The target is an aminomethyltransferase C-terminal domain-containing protein from a Saprospirales bacterium.

Target sequence: MTKLNKNGRFPSKDFFIAQKEKGLEKSLVGFIMEDKRIPRKGYPILDMEGHVIGEVTSGTHSPSLDVPVGMGYVLKAHAVPQTNIQIDFGRKSQVARLIKLPFYKKPE

Starting antibody Fv, numbered sequentially along each chain: VH: DVQLKQSGSSLVQPSQSLSVTCTVSGFSLTDYDIHWVRQSPGKGLEWLGVIEDDGDTQYNAAFISRLSITKDNSKSQVFFKMNSLQARDTAIYYCAREDDDDREDDTIEYWGQGTSVTVSS VL: DIQVTQTPSSLSASLGGKVTITCKTSQDIYNMVAWYQHKPGKGPRLLIHYASILQPGIPSRFSGSGSGRDYSFSISNLEPEDIATYYCLQRRLSETFGGGTKLEIK

All structures and binding changes here come from computation, and none has been measured.

## Trial 1

Q: Suppose we introduce heavy H35W + light E95Y. What happens to binding?

A: It probably weakens. Light Glu95 starts out forming a salt bridge with target Arg91, which heavy His35 only grazes. The variant cannot be placed reliably on the target, so its contacts are unknown. Removing an acid and adding two bulky rings plausibly leaves that arginine crowded and short of a partner.

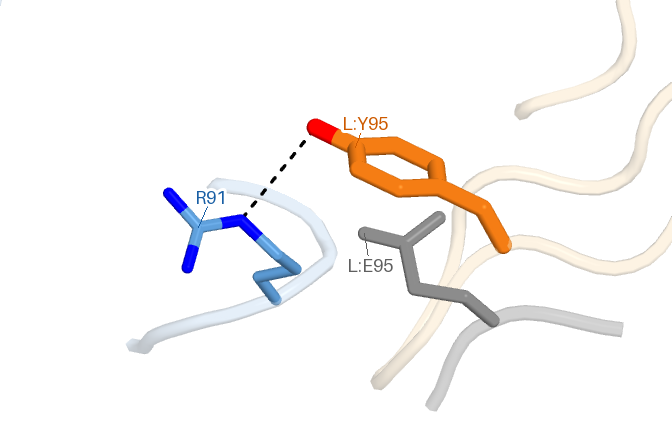
Light E95Y beside target Arg91, with the old side chain gray, the new one orange and the target's residues blue. Here and below, any dashes link polar atoms that lie close in one sampled model; only those that persist from model to model count as bonds in the text.

## Trial 2

Q: Is binding preserved with light Y30V + light R91L?

A: No, it is predicted to fall. Light Val30 rests against target Pro44 as the tyrosine does, and light position 91 stays marginal. Elsewhere, heavy Glu52 loses its salt bridge to target Lys92, and light Leu93 its backbone hydrogen bond to target Gly90. These indirect losses may explain the decline.

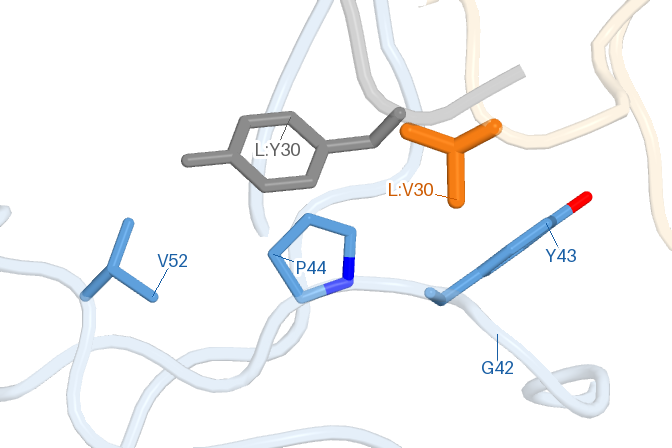
Light Y30V with target Gly42, Tyr43, Pro44 and Val52.

## Trial 3

Q: Our budget covers only variants that improve binding. Does heavy D33F + heavy E104D qualify?

A: It doesn't; predicted binding goes down. Before the change, heavy Asp33 pairs with target Arg91 and heavy Glu104 with target Arg40. Phenylalanine cannot form a salt bridge, and the shorter aspartate may not reach its partner, although there is no trustworthy model of this complex to check.

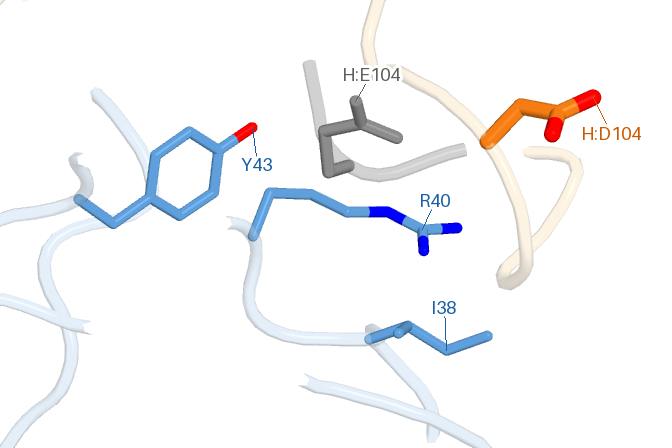
Heavy E104D, laid onto the earlier pose, with target Ile38, Arg40 and Tyr43.

## Trial 4

Q: What would heavy D106R + light E95R do to binding?

A: It would probably weaken a great deal. Heavy Asp106 and light Glu95 form salt bridges with target Arg37 and Arg91, respectively. The variant's placement is uncertain, but reversing both charges likely turns two attractions into repulsions.

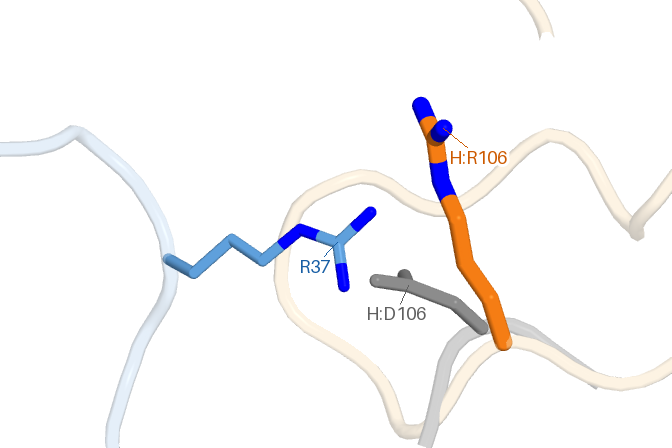
Heavy D106R with target Arg37.

## Trial 5

Q: Does binding hold up with heavy E52G + light M32F?

A: Yes, and it is predicted to improve greatly, making this the best design so far. Light Phe32 keeps the methionine's contacts with target Asp88, Phe89 and Gly90 and adds Tyr43 and Pro44. A broad, rigid ring seems to suit this partly aromatic patch.

Heavy Gly52 gives up salt bridges to target Arg91 and Lys92, and light Tyr50 loses a hydrogen bond to the backbone of target Lys41, while heavy Gln58 gains one to target Arg91. The wider packing may outweigh the losses, but neither substitution is tested alone.

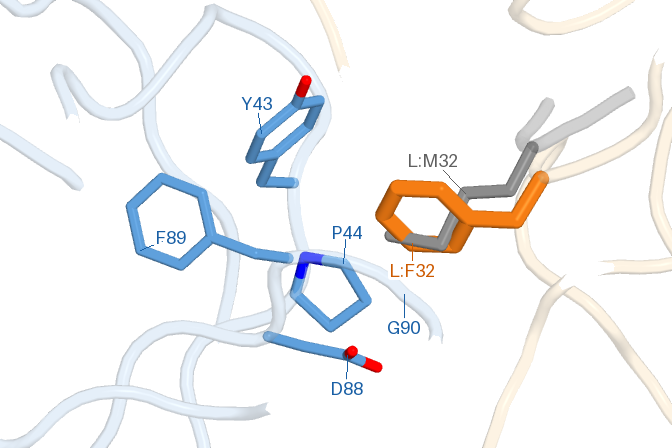
Light M32F among target Tyr43, Pro44, Asp88, Phe89 and Gly90.

## Trial 6

Q: If we pay only for better binding, does heavy D105F + light S94G make the cut?

A: No, computed binding drops sharply. Both original residues make only glancing contact. Heavy Phe105 now lies against target Arg40 and Tyr43, and heavy His35 and Glu98 gain contacts with target Arg91. However, heavy Gln58 lets go of that arginine, and light Leu93 loses its backbone bond to target Gly90. Perhaps the neighbouring glycine makes this light-chain loop too flexible.

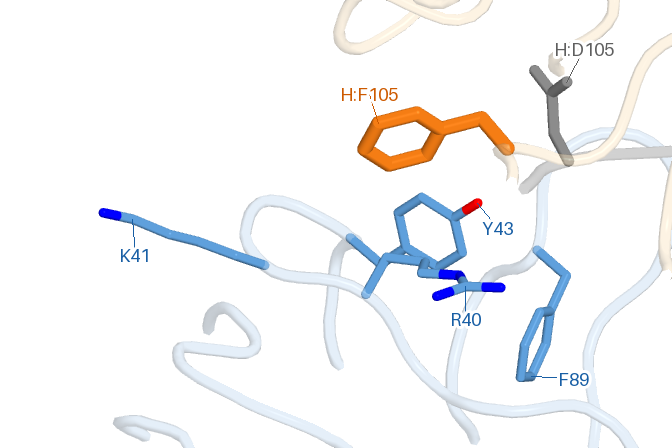
Heavy D105F with target Arg40, Lys41, Tyr43 and Phe89.

## Trial 7

Q: Suppose we make heavy G52D + heavy D105V. How does binding respond?

A: It likely improves, and both substitutions are carried forward. Heavy Asp52 forms salt bridges with target Arg91 and Lys92, where glycine has no lasting contact, and heavy Asp53 gains one with target Lys36. Heavy position 105 goes from brushing target Tyr43 and Phe89 to no stable contact. Better charge pairing is a reasonable explanation, though the valine may also help by shaping its loop.

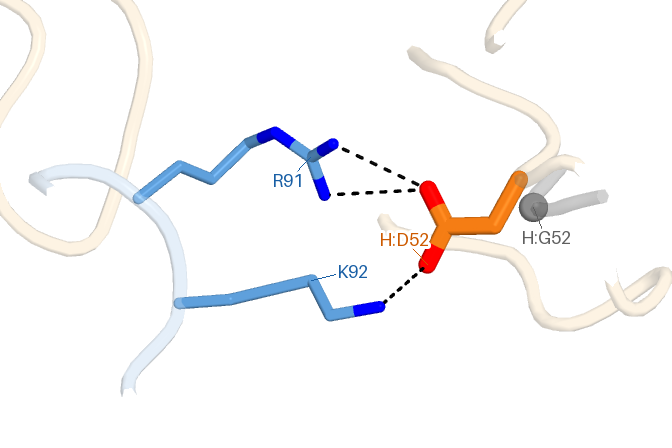
Heavy G52D with target Arg91 and Lys92.

## Trial 8

Q: Is binding preserved in the heavy D101N + light R91Y variant?

A: Preserved and improved, by prediction, so this becomes the best design so far. Heavy Asn101 trades a salt bridge with target Arg37 for packing against Arg37 and Ile38 and a hydrogen bond to the Ile38 backbone. Its own backbone still bonds to target Arg40. Heavy Glu104 gains a salt bridge to target Arg40, heavy Asp106 a hydrogen bond to target Tyr43, and heavy His35 packing against target Arg91.

Light position 91 keeps its backbone bond to target Arg91, and tyrosine removes a positive charge near it. Either substitution could drive the gain, and leucine removes the same charge in trial 2, where the pair fares worse.

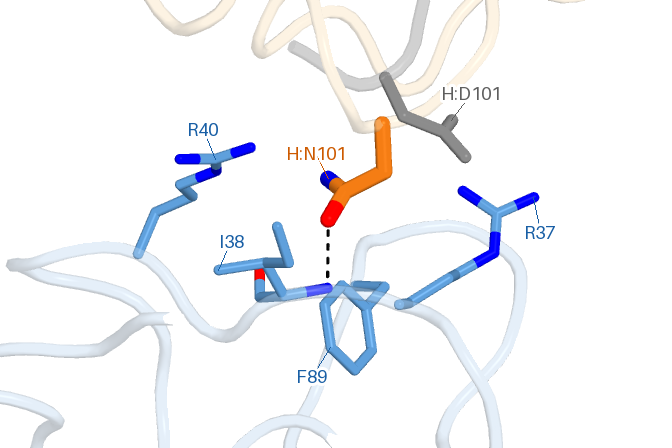
Heavy D101N with target Arg37, Ile38, Arg40 and Phe89.

## Trial 9

Q: With funds only for improvements, does heavy D99K + heavy D102E qualify?

A: It doesn't; binding is expected to decline. Heavy position 99 has no lasting contact either way, and heavy position 102 only skims the target. Nearby, heavy His35 and Glu98 lose hold of target Arg91, and heavy Asn101 of target Arg37. Lysine may disturb the loop or weaken its attraction to this basic surface.

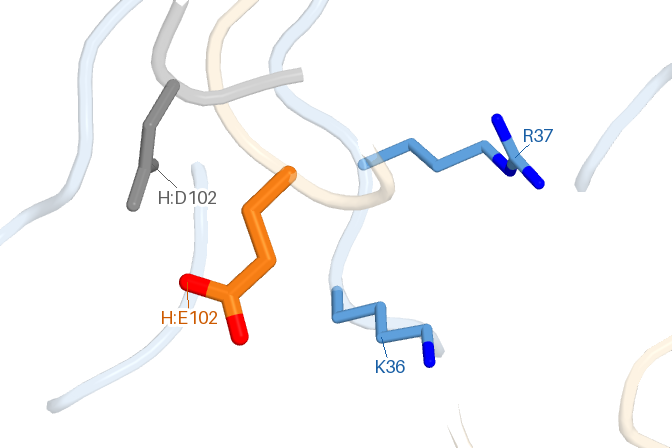
Heavy D102E with target Lys36 and Arg37, the old binder laid onto the new pose.

## Trial 10

Q: Imagine introducing heavy H35F + light R92V. What happens to binding?

A: It probably becomes much weaker. Heavy Phe35 sits against target Arg91 as histidine does, but light Val92 loses the salt bridge to target Asp88 and touches target Arg9 instead. The binder shifts, exchanging several heavy-chain contacts. This suggests that light Arg92 helps fix its orientation by pairing with an acid in an otherwise basic site.

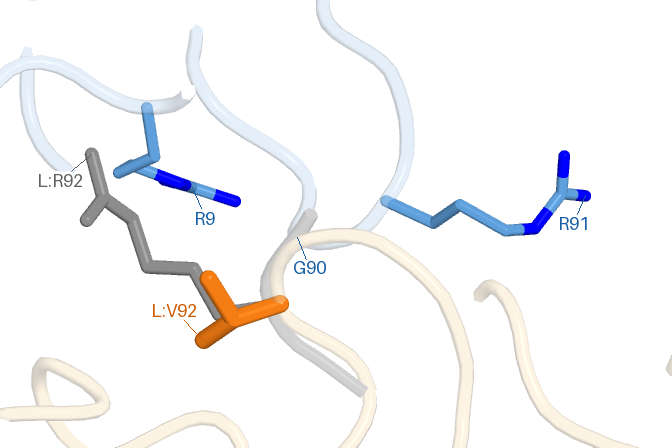
Light R92V with target Arg9, Gly90 and Arg91, the old binder laid onto the new pose.

## Trial 11

Q: Is binding maintained with heavy R103Y + light S94G?

A: No, modelled binding is reduced. Heavy position 103 gains only a faint touch on target Arg40, while light position 94 loses its own on target Arg91. Heavy Gln58 stops packing against target Arg91, and heavy Asn101 releases target Ile38. As in trial 6, glycine may loosen the light-chain loop.

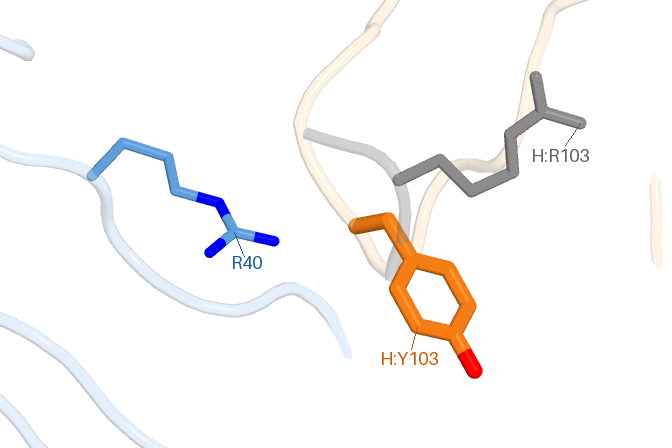
Heavy R103Y with target Arg40.

## Trial 12

Q: Would heavy R103Y + heavy E109A earn a place in a budget reserved for improvements?

A: No, predicted binding is about flat, so neither is kept. Neither position holds the target before or after. Heavy Asn101 loses its contacts with target Arg37 and Ile38, so those may be dispensable. The comparison also points toward light S94G as the liability in trial 11, without isolating it.

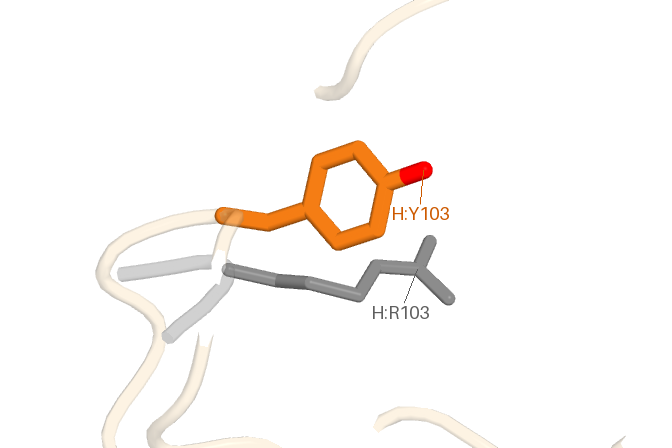
Heavy R103Y, with no target residue close enough to draw.

## Trial 13

Q: Suppose the binder carries heavy D106G + light L93R. What becomes of binding?

A: It likely falls steeply. Heavy Gly106 forfeits the salt bridge to target Arg37 and the hydrogen bond to target Tyr43. Light Arg93 reaches target Asp88, but the backbone bond to target Gly90 disappears. New contacts, including heavy Asp53 with target Lys92, apparently cannot make up the difference.

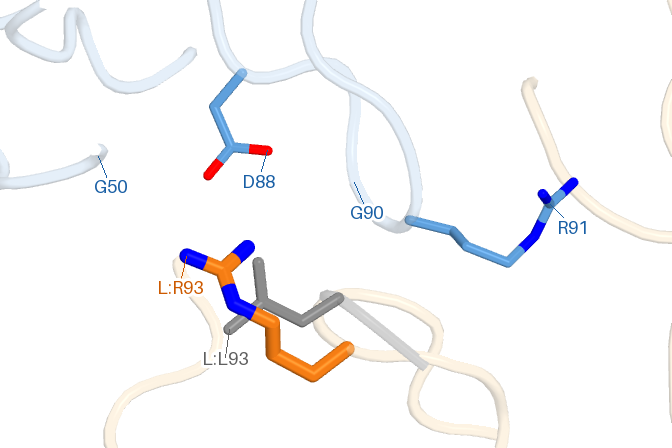
Light L93R with target Asp88, Gly90 and Arg91.

## Trial 14

Q: Does heavy V50Q + light L93E preserve binding?

A: No, the prediction is a large loss. Heavy Gln50 replaces valine's packing against target Arg91 with a hydrogen bond, and light Glu93 loses the backbone bond to target Gly90 without finding another partner. That bond also vanishes in trials 2, 6 and 13, all predicted declines, which suggests it marks a well-seated loop.

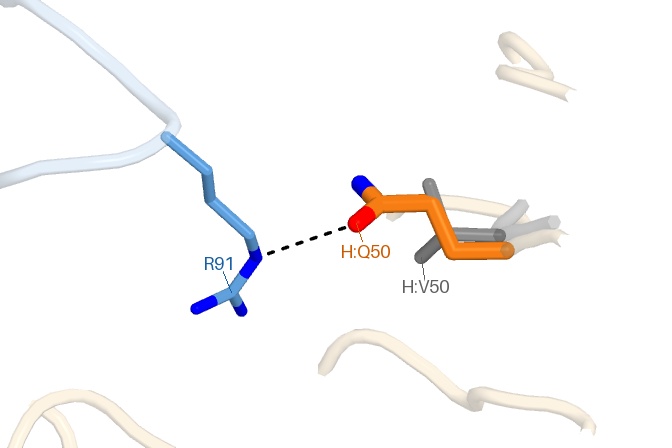
Heavy V50Q with target Arg91.

## Trial 15

Q: We can afford only tighter binders. Does heavy V50Y + heavy N101Y qualify?

A: It doesn't; computed binding is far weaker. Heavy Tyr50 touches target Lys92 as well as Arg91, but heavy Gln58 and light Glu95 stop packing against that arginine. Heavy Tyr101 leans on target Lys36 and Arg37, losing the hydrogen bonds to Ile38 and Arg40, and heavy Glu104 loses its salt bridge. The large rings may displace their neighbours.

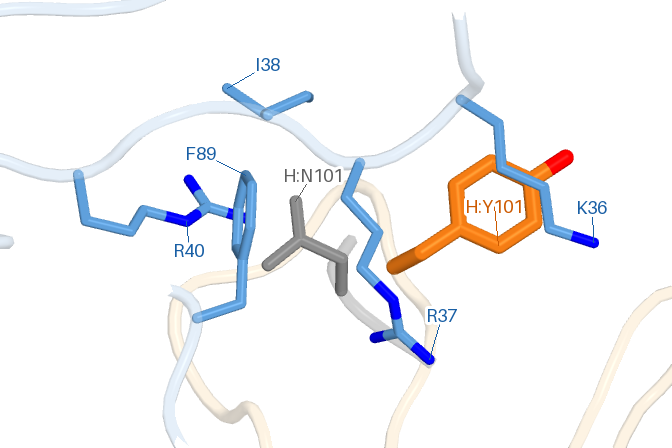
Heavy N101Y with target Lys36, Arg37, Ile38 and Arg40.

## What the predictions favor

The best design overall comes from trial 8. It carries heavy E52D + D101N + D105V and light M32F + R91Y, has a confidently modelled interface, and is predicted to bind far better than the start.

Final sequence: VH: DVQLKQSGSSLVQPSQSLSVTCTVSGFSLTDYDIHWVRQSPGKGLEWLGVIDDDGDTQYNAAFISRLSITKDNSKSQVFFKMNSLQARDTAIYYCAREDDNDREVDTIEYWGQGTSVTVSS VL: DIQVTQTPSSLSASLGGKVTITCKTSQDIYNFVAWYQHKPGKGPRLLIHYASILQPGIPSRFSGSGSGRDYSFSISNLEPEDIATYYCLQYRLSETFGGGTKLEIK

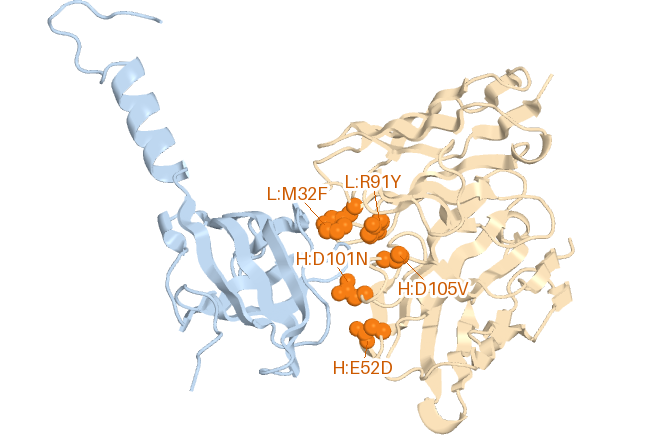
The final complex, with the target pale blue, the binder pale orange and side chains that differ from the start as orange spheres.

The predictions favor well-placed acids facing the target's basic loops. Heavy Asp33, heavy Glu98 and light Glu95 pair with target Arg91, while heavy His35, Val50 and Gln58 pack around it. Heavy Asp31, Glu104 and Asp106 meet target Lys36, Arg40 and Arg37, respectively. A small polar asparagine appears to suit heavy position 101. Heavy Asp52 arrives with a gain, though its salt bridges are not among the final design's main contacts.

On the light chain, the favored side chains are aromatic at positions 30, 32 and 50, covering the patch around target Tyr43 and Pro44, and arginine at 92, opposite target Asp88. Light Tyr91 and Leu93 bond backbone to backbone with target Arg91 and Gly90.

Because substitutions come in pairs, individual blame is tentative. Still, the predictions argue against removing the acids at heavy 33, heavy 106 or light 95, crowding target Arg91 with larger rings, and replacing light Arg92, Leu93 or Ser94.